# Side-chain replacements in a minibinder for a BolA family transcriptional regulator

The target is a BolA family transcriptional regulator.

Target sequence: MNADTIRELIQSGLPGADVRVLGDDGAHFEAVVIAPQFTGRSLVQRHQQVYACLGERMRAEIHALQLRTLSPEEVHKPS

Starting binder: LEEFKKLVKGLDEKEVEKLYEKVQDLKISFIFNADDDDEEDDEEFLKIEEFFLDILDVMYNRIKELKAERAKQ

Predicted structure:
Amino acid sequence: MNADTIRELIQSGLPGADVRVLGDDGAHFEAVVIAPQFTGRSLVQRHQQVYACLGERMRAEIHALQLRTLSPEEVHKPS
Amino acid sequence: LEEFKKLVKGLDEKEVEKLYEKVQDLKISFIFNADDDDEEDDEEFLKIEEFFLDILDVMYNRIKELKAERAKQ
């Protein structure tokens, strides 16, 4: 599993999202997902949505994935 | 977390792999059964998610160590 595959899966499941995935060791990944679909959704719902895009790969192929889920309005204020 | 590290050091490769798989199953079950509408539950969710990642990482690193030692023998 590599970062591009993770990015493609998330992008496919969230049309219109801006997805960046970093992972240089093939085991620890960080995904920043900026999607208009997240506006008005709880953080639990956002994470569940992203995890659903990955399906069974969450368990078998991805050891560690840290998520940052943002609406487009939140990008300007990251802290 | 320190107690967990000690526990993992006492396990052999098969035992660590079994525990890793069970914890991954628990993480996935937690994530998809989380059904909260409160913002404060969002913070708790993140803490629990991070906790899962921390303990999984301990097991992952230990498995890598044990496999590397085996490959040299």
């Amino acid at each position: 599993m590599n970062a591009d595959t993770i990015r493609e899966l998330i992008q496919s499941g969230l049309p219109g999202a801006d997805v960046r995935v970093l992972g240089d060791d093939g085991a620890h990944f960080e995904a920043v997902v900026i999607a208009p679909q997240f506006t008005g959704r709880s953080l639990v719902q956002r994470h569940q949505q992203v995890y659903a895009c990955l399906g069974e790969r969450m368990r078998a192929e991805i050891h560690a994935l840290q998520l940052r889920t943002l609406s487009p309005e939140e990008v300007h204020k990251p802290s | 977390l320190e107690e967990f590290k000690k526990l993992v050091k006492g396990l052999d490769e098969k035992e660590v792999e079994k525990l890793y798989e069970k914890v991954q199953d628990l993480k996935i079950s937690f994530i998809f059964n989380a059904d909260d509408d409160d913002e404060e539950d969002d913070e708790e969710f993140l803490k629990i998610e991070e906790f899962f990642l921390d303990i999984l990482d301990v097991m992952y690193n230990r498995i890598k160590e044990l496999k590397a030692e085996r490959a040299k023998q």

The structures here are modeled, and every effect on binding is a prediction drawn from them, not a measurement.

## D25S/E49S

The first candidate, D25S/E49S, is disfavored by the calculation, so the starting design remains the incumbent, the best so far. On the binder's second helix, Asp25 forms a salt bridge with target Arg59; on its third, Glu49 hydrogen-bonds to target His47 and Tyr51. Serine lacks their charge and reach, which may explain the result, though neither serine can be placed reliably.

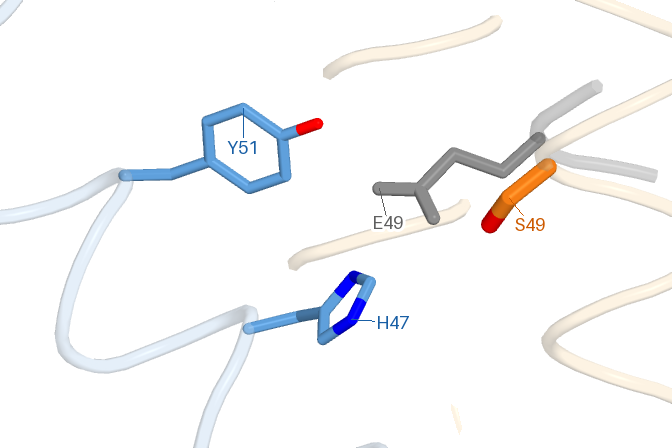
E49S beside target His47 and Tyr51, with the old side chain in gray, the new one in orange and target residues in blue. Here and below, any dashes link polar atoms that lie close in one sampled model; the text goes by what most predictions agree on, which may be fewer bonds.

## D25N/K27L

D25N/K27L, both in helix 2, comes out about even and is not kept. Binder Asn25 holds target Arg59 with a hydrogen bond in place of the salt bridge, while Leu27 settles against target Ile62. Other contacts come and go, so gains may be offsetting losses.

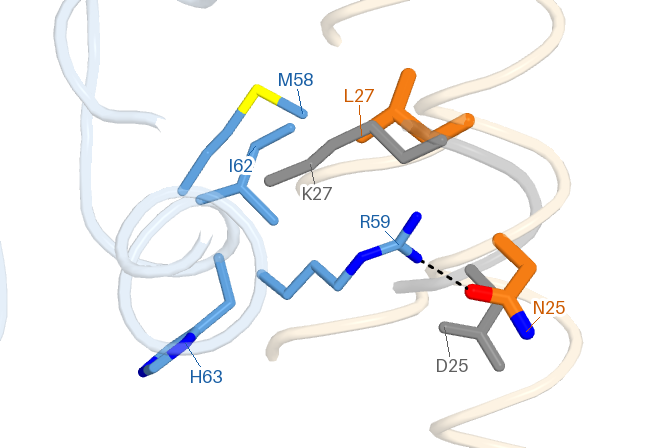
D25N and K27L with target Met58, Arg59, Ile62 and His63.

## F32W/L46R/L56F

The calculation disfavors F32W/L46R/L56F. Binder Trp32 and Arg46 keep their predecessors' partners, and Phe56 leans on target His63. However, binder Glu49, Leu53 and Asp57 each lose packing, suggesting that the larger side chains disturb the seating of helix 3.

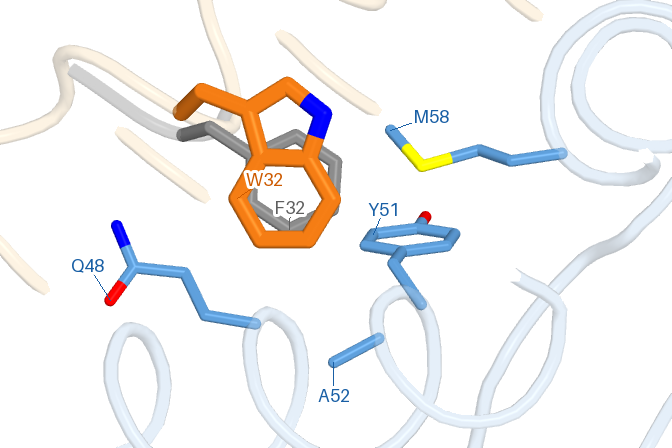
F32W among target Gln48, Tyr51, Ala52 and Met58.

## E21R/D36S

E21R/D36S is favored and becomes the incumbent. In the binder's loop, Asp36 only grazes target Ser42, whereas Ser36 rests against target Val44. A small, neutral residue may suit that nonpolar neighbor better. In helix 2, Arg21 gives up a salt bridge to target Arg59, a loss the pair evidently tolerates, though their separate effects are unknown.

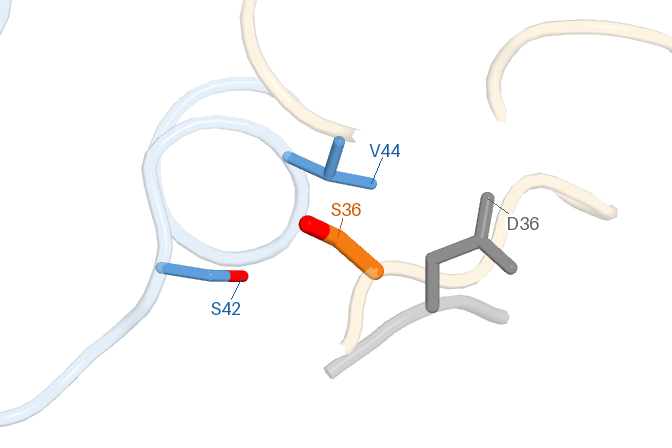
D36S next to target Ser42 and Val44.

## E49I/L56Y

Against the new incumbent, E49I/L56Y is disfavored. Binder Tyr56 lies along target Ile62, His63 and Ala64 and hydrogen-bonds to the backbone there. But the nonpolar Ile49 cannot reproduce glutamate's bonds to target His47 and Tyr51, and binder Asp57 loses its bond to target His63. These polar losses plausibly outweigh the new contacts.

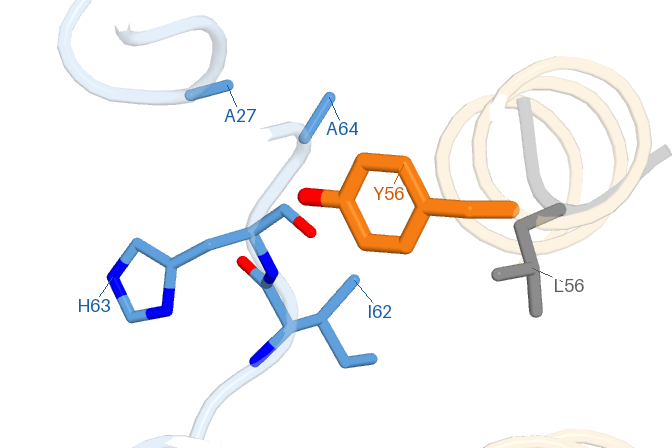
L56Y with target Ala27, Ile62, His63 and Ala64.

## Q24Y/Y60N

The candidate Q24Y/Y60N is disfavored. In helix 2, Tyr24 trades a hydrogen bond to the backbone of target His63 for bonds to the backbone of target Met58 and Ile62. In helix 3, the smaller Asn60 loses tyrosine's packing against target Ala27 and His63. Binder Asp57 also lets go of that histidine, so a looser hold around it may be responsible.

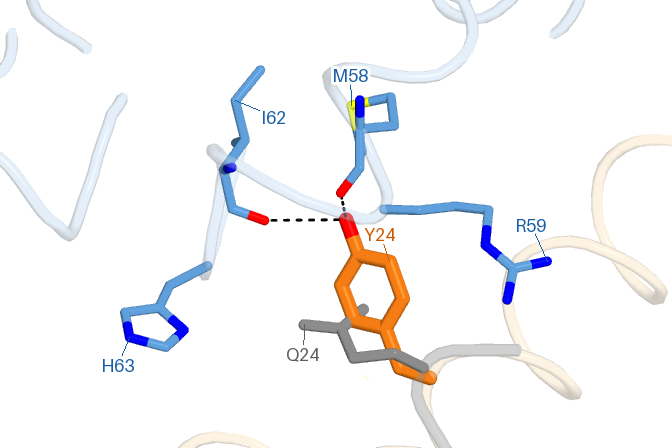
Q24Y alongside target Met58, Arg59, Ile62 and His63.

## K27A/E50Q

The calculation favors K27A/E50Q, and both replacements carry forward. Binder position 27 stays at the fringe of the interface, while Gln50 in helix 3 finds a hydrogen bond to target Gln66 that glutamate did not make. Helix 2 also changes partners: Tyr20 and Gln24 lose their bonds to target His63, Gln24 engages target Arg59, and Ile31 meets target Met58. Either the new amide pairing or this rearrangement could underlie the gain.

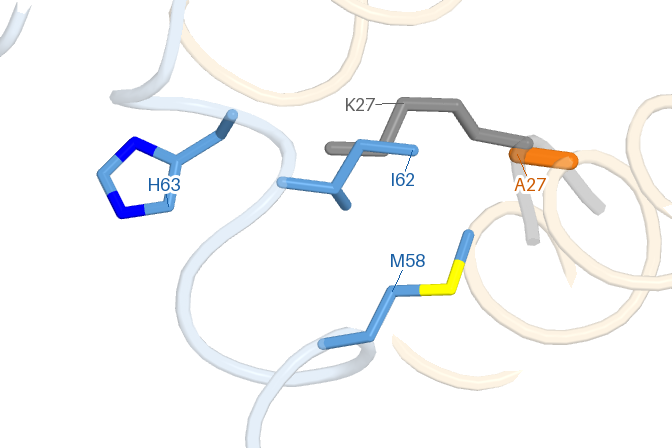
K27A near target Met58, Ile62 and His63.

## D35T/L53M

D35T/L53M is favored and takes over as incumbent. In helix 3, Met53 keeps leucine's contact with target Ile62 and extends to target Gln66, and binder Ile31 now reaches that isoleucine too. In the loop, Thr35 only brushes target Val44, as aspartate did. Methionine's longer, flexible chain is a plausible cause, although removing the loop charge may also matter.

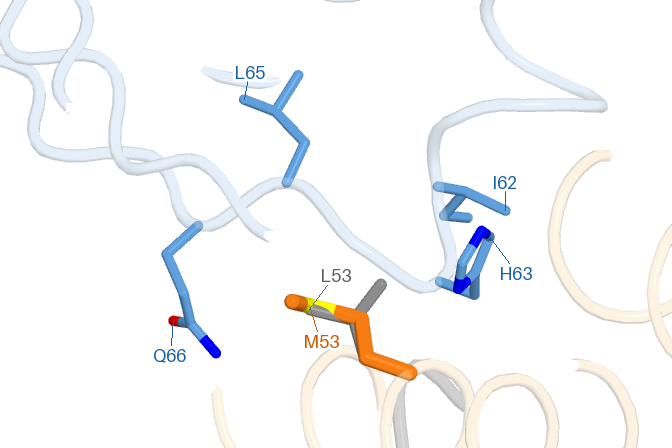
L53M with target Ile62, His63, Leu65 and Gln66.

## S36N/D57A

S36N/D57A is disfavored by the calculation. The loop's Asn36 adds a hydrogen bond to target Ser42 and stays against target Val44. In helix 3, however, alanine removes the carboxylate through which Asp57 bonds to target His28 and His63, and this seems the likelier source of the penalty.

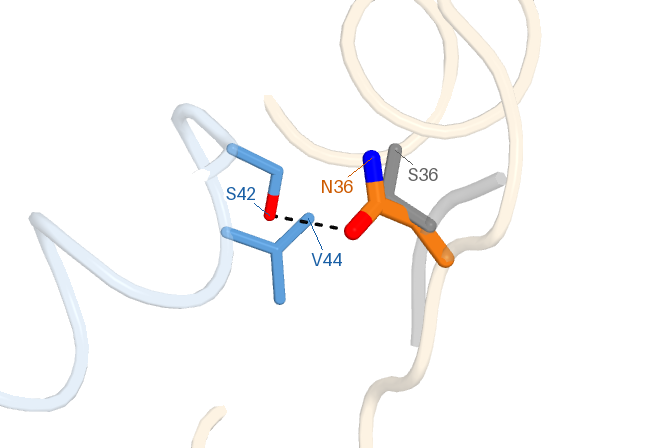
S36N beside target Ser42 and Val44.

## D42E/L56R/Y60W

The calculation strongly disfavors D42E/L56R/Y60W, all in helix 3. Binder Asp42 hydrogen-bonds to the backbone of target Leu43 and Val44; glutamate, one methylene longer, keeps only the bond to the leucine. Binder Arg56 and Trp60 still touch target His63, but Arg21 and Gln24 lose hydrogen bonds that the incumbent makes to target Arg59. The added length and bulk may shift the whole binder.

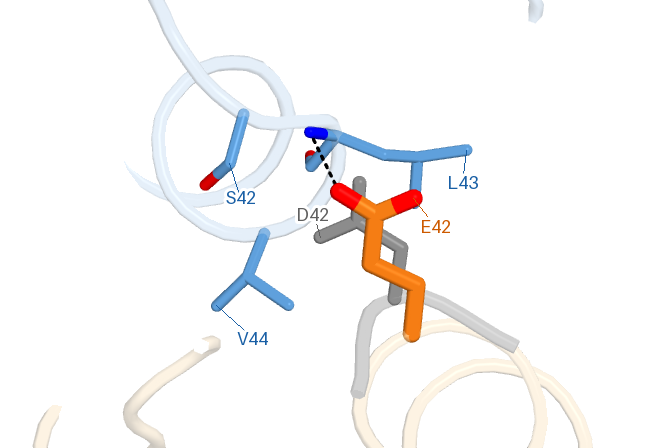
D42E with target Ser42, Leu43 and Val44.

## K6R/M53K

K6R/M53K is favored, giving a new incumbent. Binder Lys53 still lies against target Ile62 and adds hydrogen bonds to target Tyr51 and the backbone of target Leu65. Lysine's hydrocarbon stem and charged tip appear well matched to this mixed surface. Position 6 in helix 1 has no lasting target contact before or after, so M53K is the likelier contributor, though it is not tested alone.

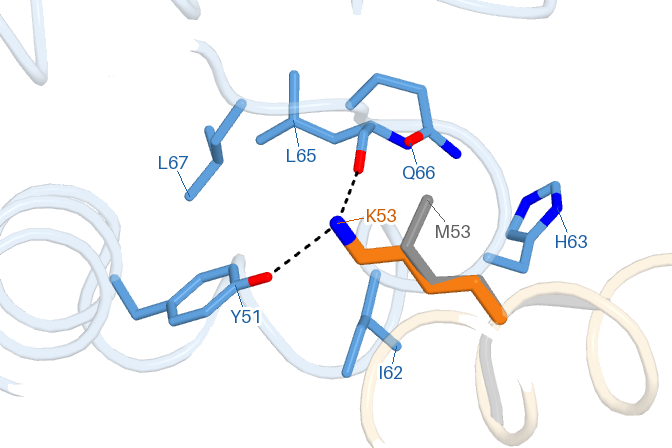
M53K among target Tyr51, Ile62, His63, Leu65, Gln66 and Leu67.

## Y20N/A34I

The pair Y20N/A34I is disfavored. In helix 2, Asn20 loses tyrosine's glancing contact with target Ala60 and His63. In the loop, Ile34 retains its backbone hydrogen bond to target Gln48 and adds packing with target Val44. Binder Arg21 loses its backbone bond to target Arg59, but otherwise the contacts offer little explanation.

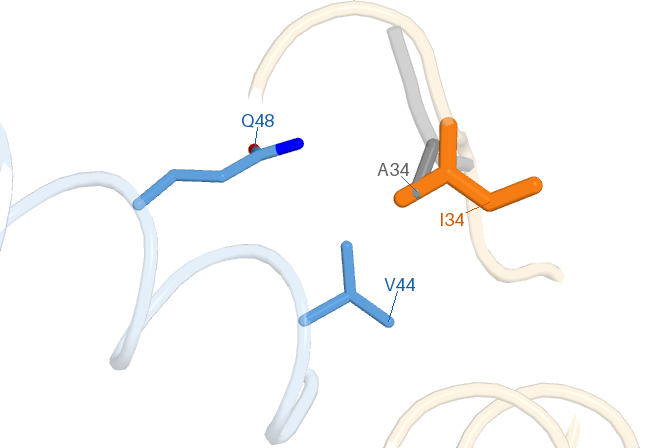
A34I next to target Val44 and Gln48.

## F32M/K72N

F32M/K72N is neither favored nor disfavored, and the incumbent stands. In helix 2, Met32 covers target Gln48, Tyr51 and Met58 just as phenylalanine does, suggesting that this patch does not need an aromatic ring. Binder position 72 has no stable partner on the target in either form.

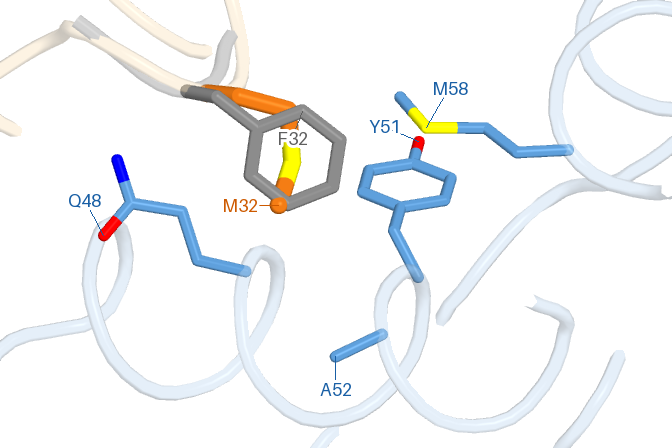
F32M with target Gln48, Tyr51, Ala52 and Met58.

## D42E/K53F/Y60W

D42E/K53F/Y60W is heavily disfavored. Binder Phe53 contacts target Ile62 and His63 but cannot supply lysine's hydrogen bonds, and Glu42 again misses the backbone of target Val44. Bonds to target Arg59 and His63 disappear elsewhere. Both candidates containing D42E and Y60W fall far behind, which casts suspicion on those replacements without separating them.

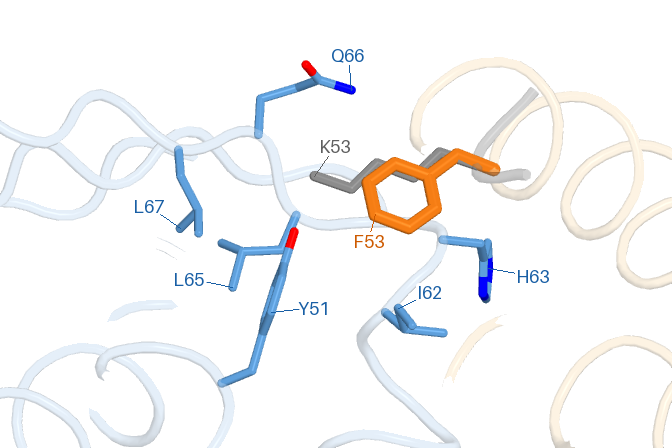
K53F among target Tyr51, Ile62, His63, Leu65, Gln66 and Leu67.

## Q24R/I28M/E49Q

The calculation disfavors Q24R/I28M/E49Q by a wide margin. Binder Arg24 loses glutamine's bond to the side chain of target Arg59 and brings a like charge beside it, while Met28 no longer packs against that arginine. Binder Gln49 keeps the bond to target Tyr51 but drops target His47. Weakened contacts on both interface helices could explain the size of the setback.

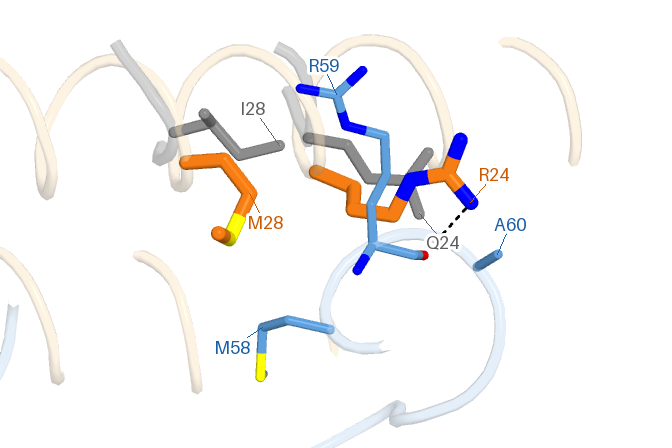
Q24R and I28M beside target Met58, Arg59 and Ala60.

## K5R/F32M

With K5R/F32M, the prediction is essentially unchanged, and neither replacement is adopted. Position 5 in helix 1 makes no consistent target contact as lysine or arginine. Binder Met32 again matches phenylalanine's contacts with target Gln48, Tyr51 and Met58.

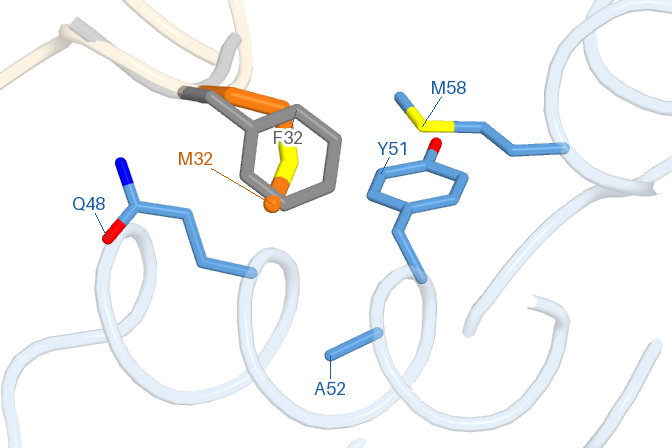
F32M near target Gln48, Tyr51, Ala52 and Met58.

## E15Q/F32M/K67E

E15Q/F32M/K67E is favored, and all three replacements are kept. Binder Met32 has the same partners as phenylalanine, and neither position 15 in helix 2 nor position 67 in helix 3 engages the target steadily. Since earlier candidates with F32M came out even, the charge changes may be responsible, but the contacts do not explain the gain.

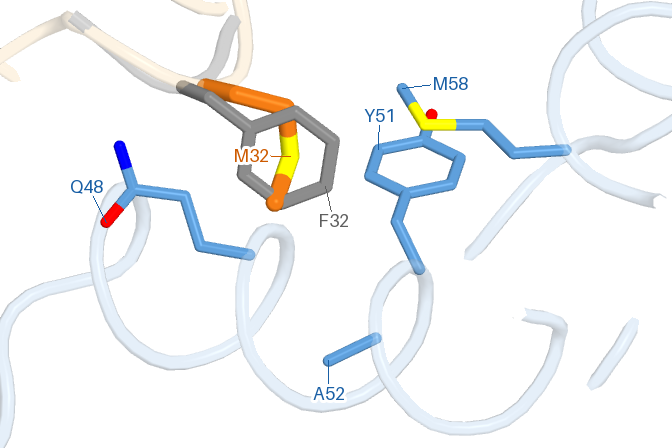
F32M alongside target Gln48, Tyr51, Ala52 and Met58.

## K53Q/D57P

K53Q/D57P is strongly disfavored. Binder Gln53 keeps the bond to the backbone of target Leu65 but loses target Tyr51 and Ile62. Binder Pro57 forfeits the bonds to target His28 and His63 and, lacking a backbone amide hydrogen, may also distort helix 3.

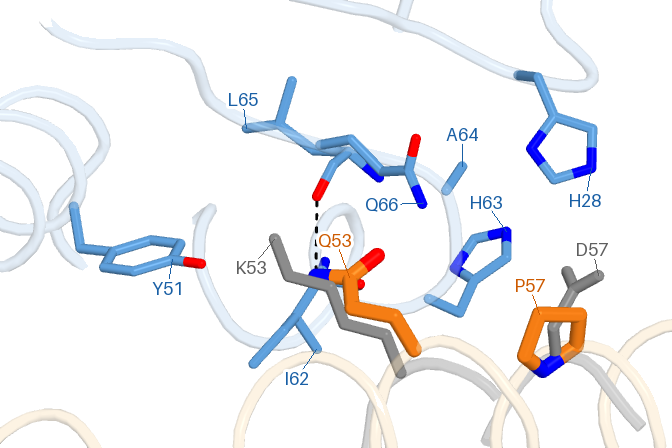
K53Q and D57P with target His28, Tyr51 and Ile62 through Gln66.

## The final design

The best design overall is the incumbent established by E15Q/F32M/K67E: LEEFKRLVKGLDEKQVEKLYRKVQDLAISFIMNATSDDEEDDEEFLKIEQFFKDILDVMYNRIKELEAERAKQ

It carries K6R/E15Q/E21R/K27A/F32M/D35T/D36S/E50Q/L53K/K67E. The calculation strongly favors it over the starting design, and its interface is predicted with confidence.

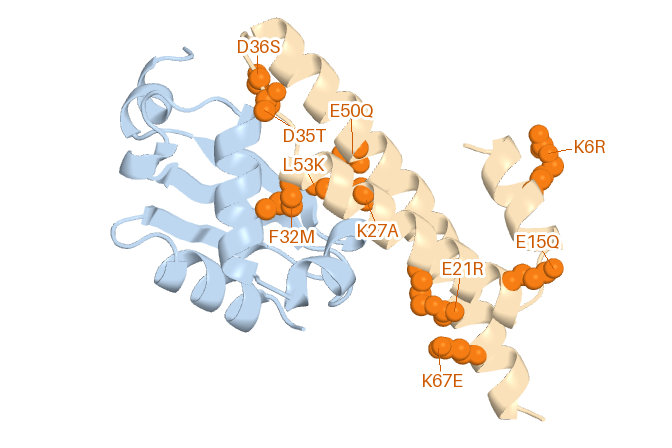
The final complex, with the target in pale blue, the binder in pale orange and side chains that differ from the start as orange spheres.

## What this target wants from a binder

Along binder helix 3, the predictions favor well-placed polar groups: a short Asp42 for the backbone of target Leu43 and Val44, Glu49 for target His47 and Tyr51, and Asp57 for target His28 and His63. At position 53 they prefer lysine, which packs against target Ile62 while bonding to target Tyr51 and Leu65. Binder Phe45, Leu46, Leu56 and Tyr60 supply the surrounding packing.

On helix 2, the favored arrangement has a neutral Gln24 and an acidic Asp25 facing target Arg59, with hydrophobic Ile28, Ile31 and either methionine or phenylalanine at 32 covering the patch around target Tyr51 and Met58. The binder's backbone at 31 and 34 bonds to target Gln48, and a small, neutral Ser36 sits against target Val44.

Because replacements were tested in groups, lessons about single positions remain inferences. Still, the predictions consistently go against candidates that remove the carboxylate at binder position 49 or 57, enlarge Gln24, or combine D42E with Y60W. Extra bulk does not appear to compensate for losing these hydrogen bonds.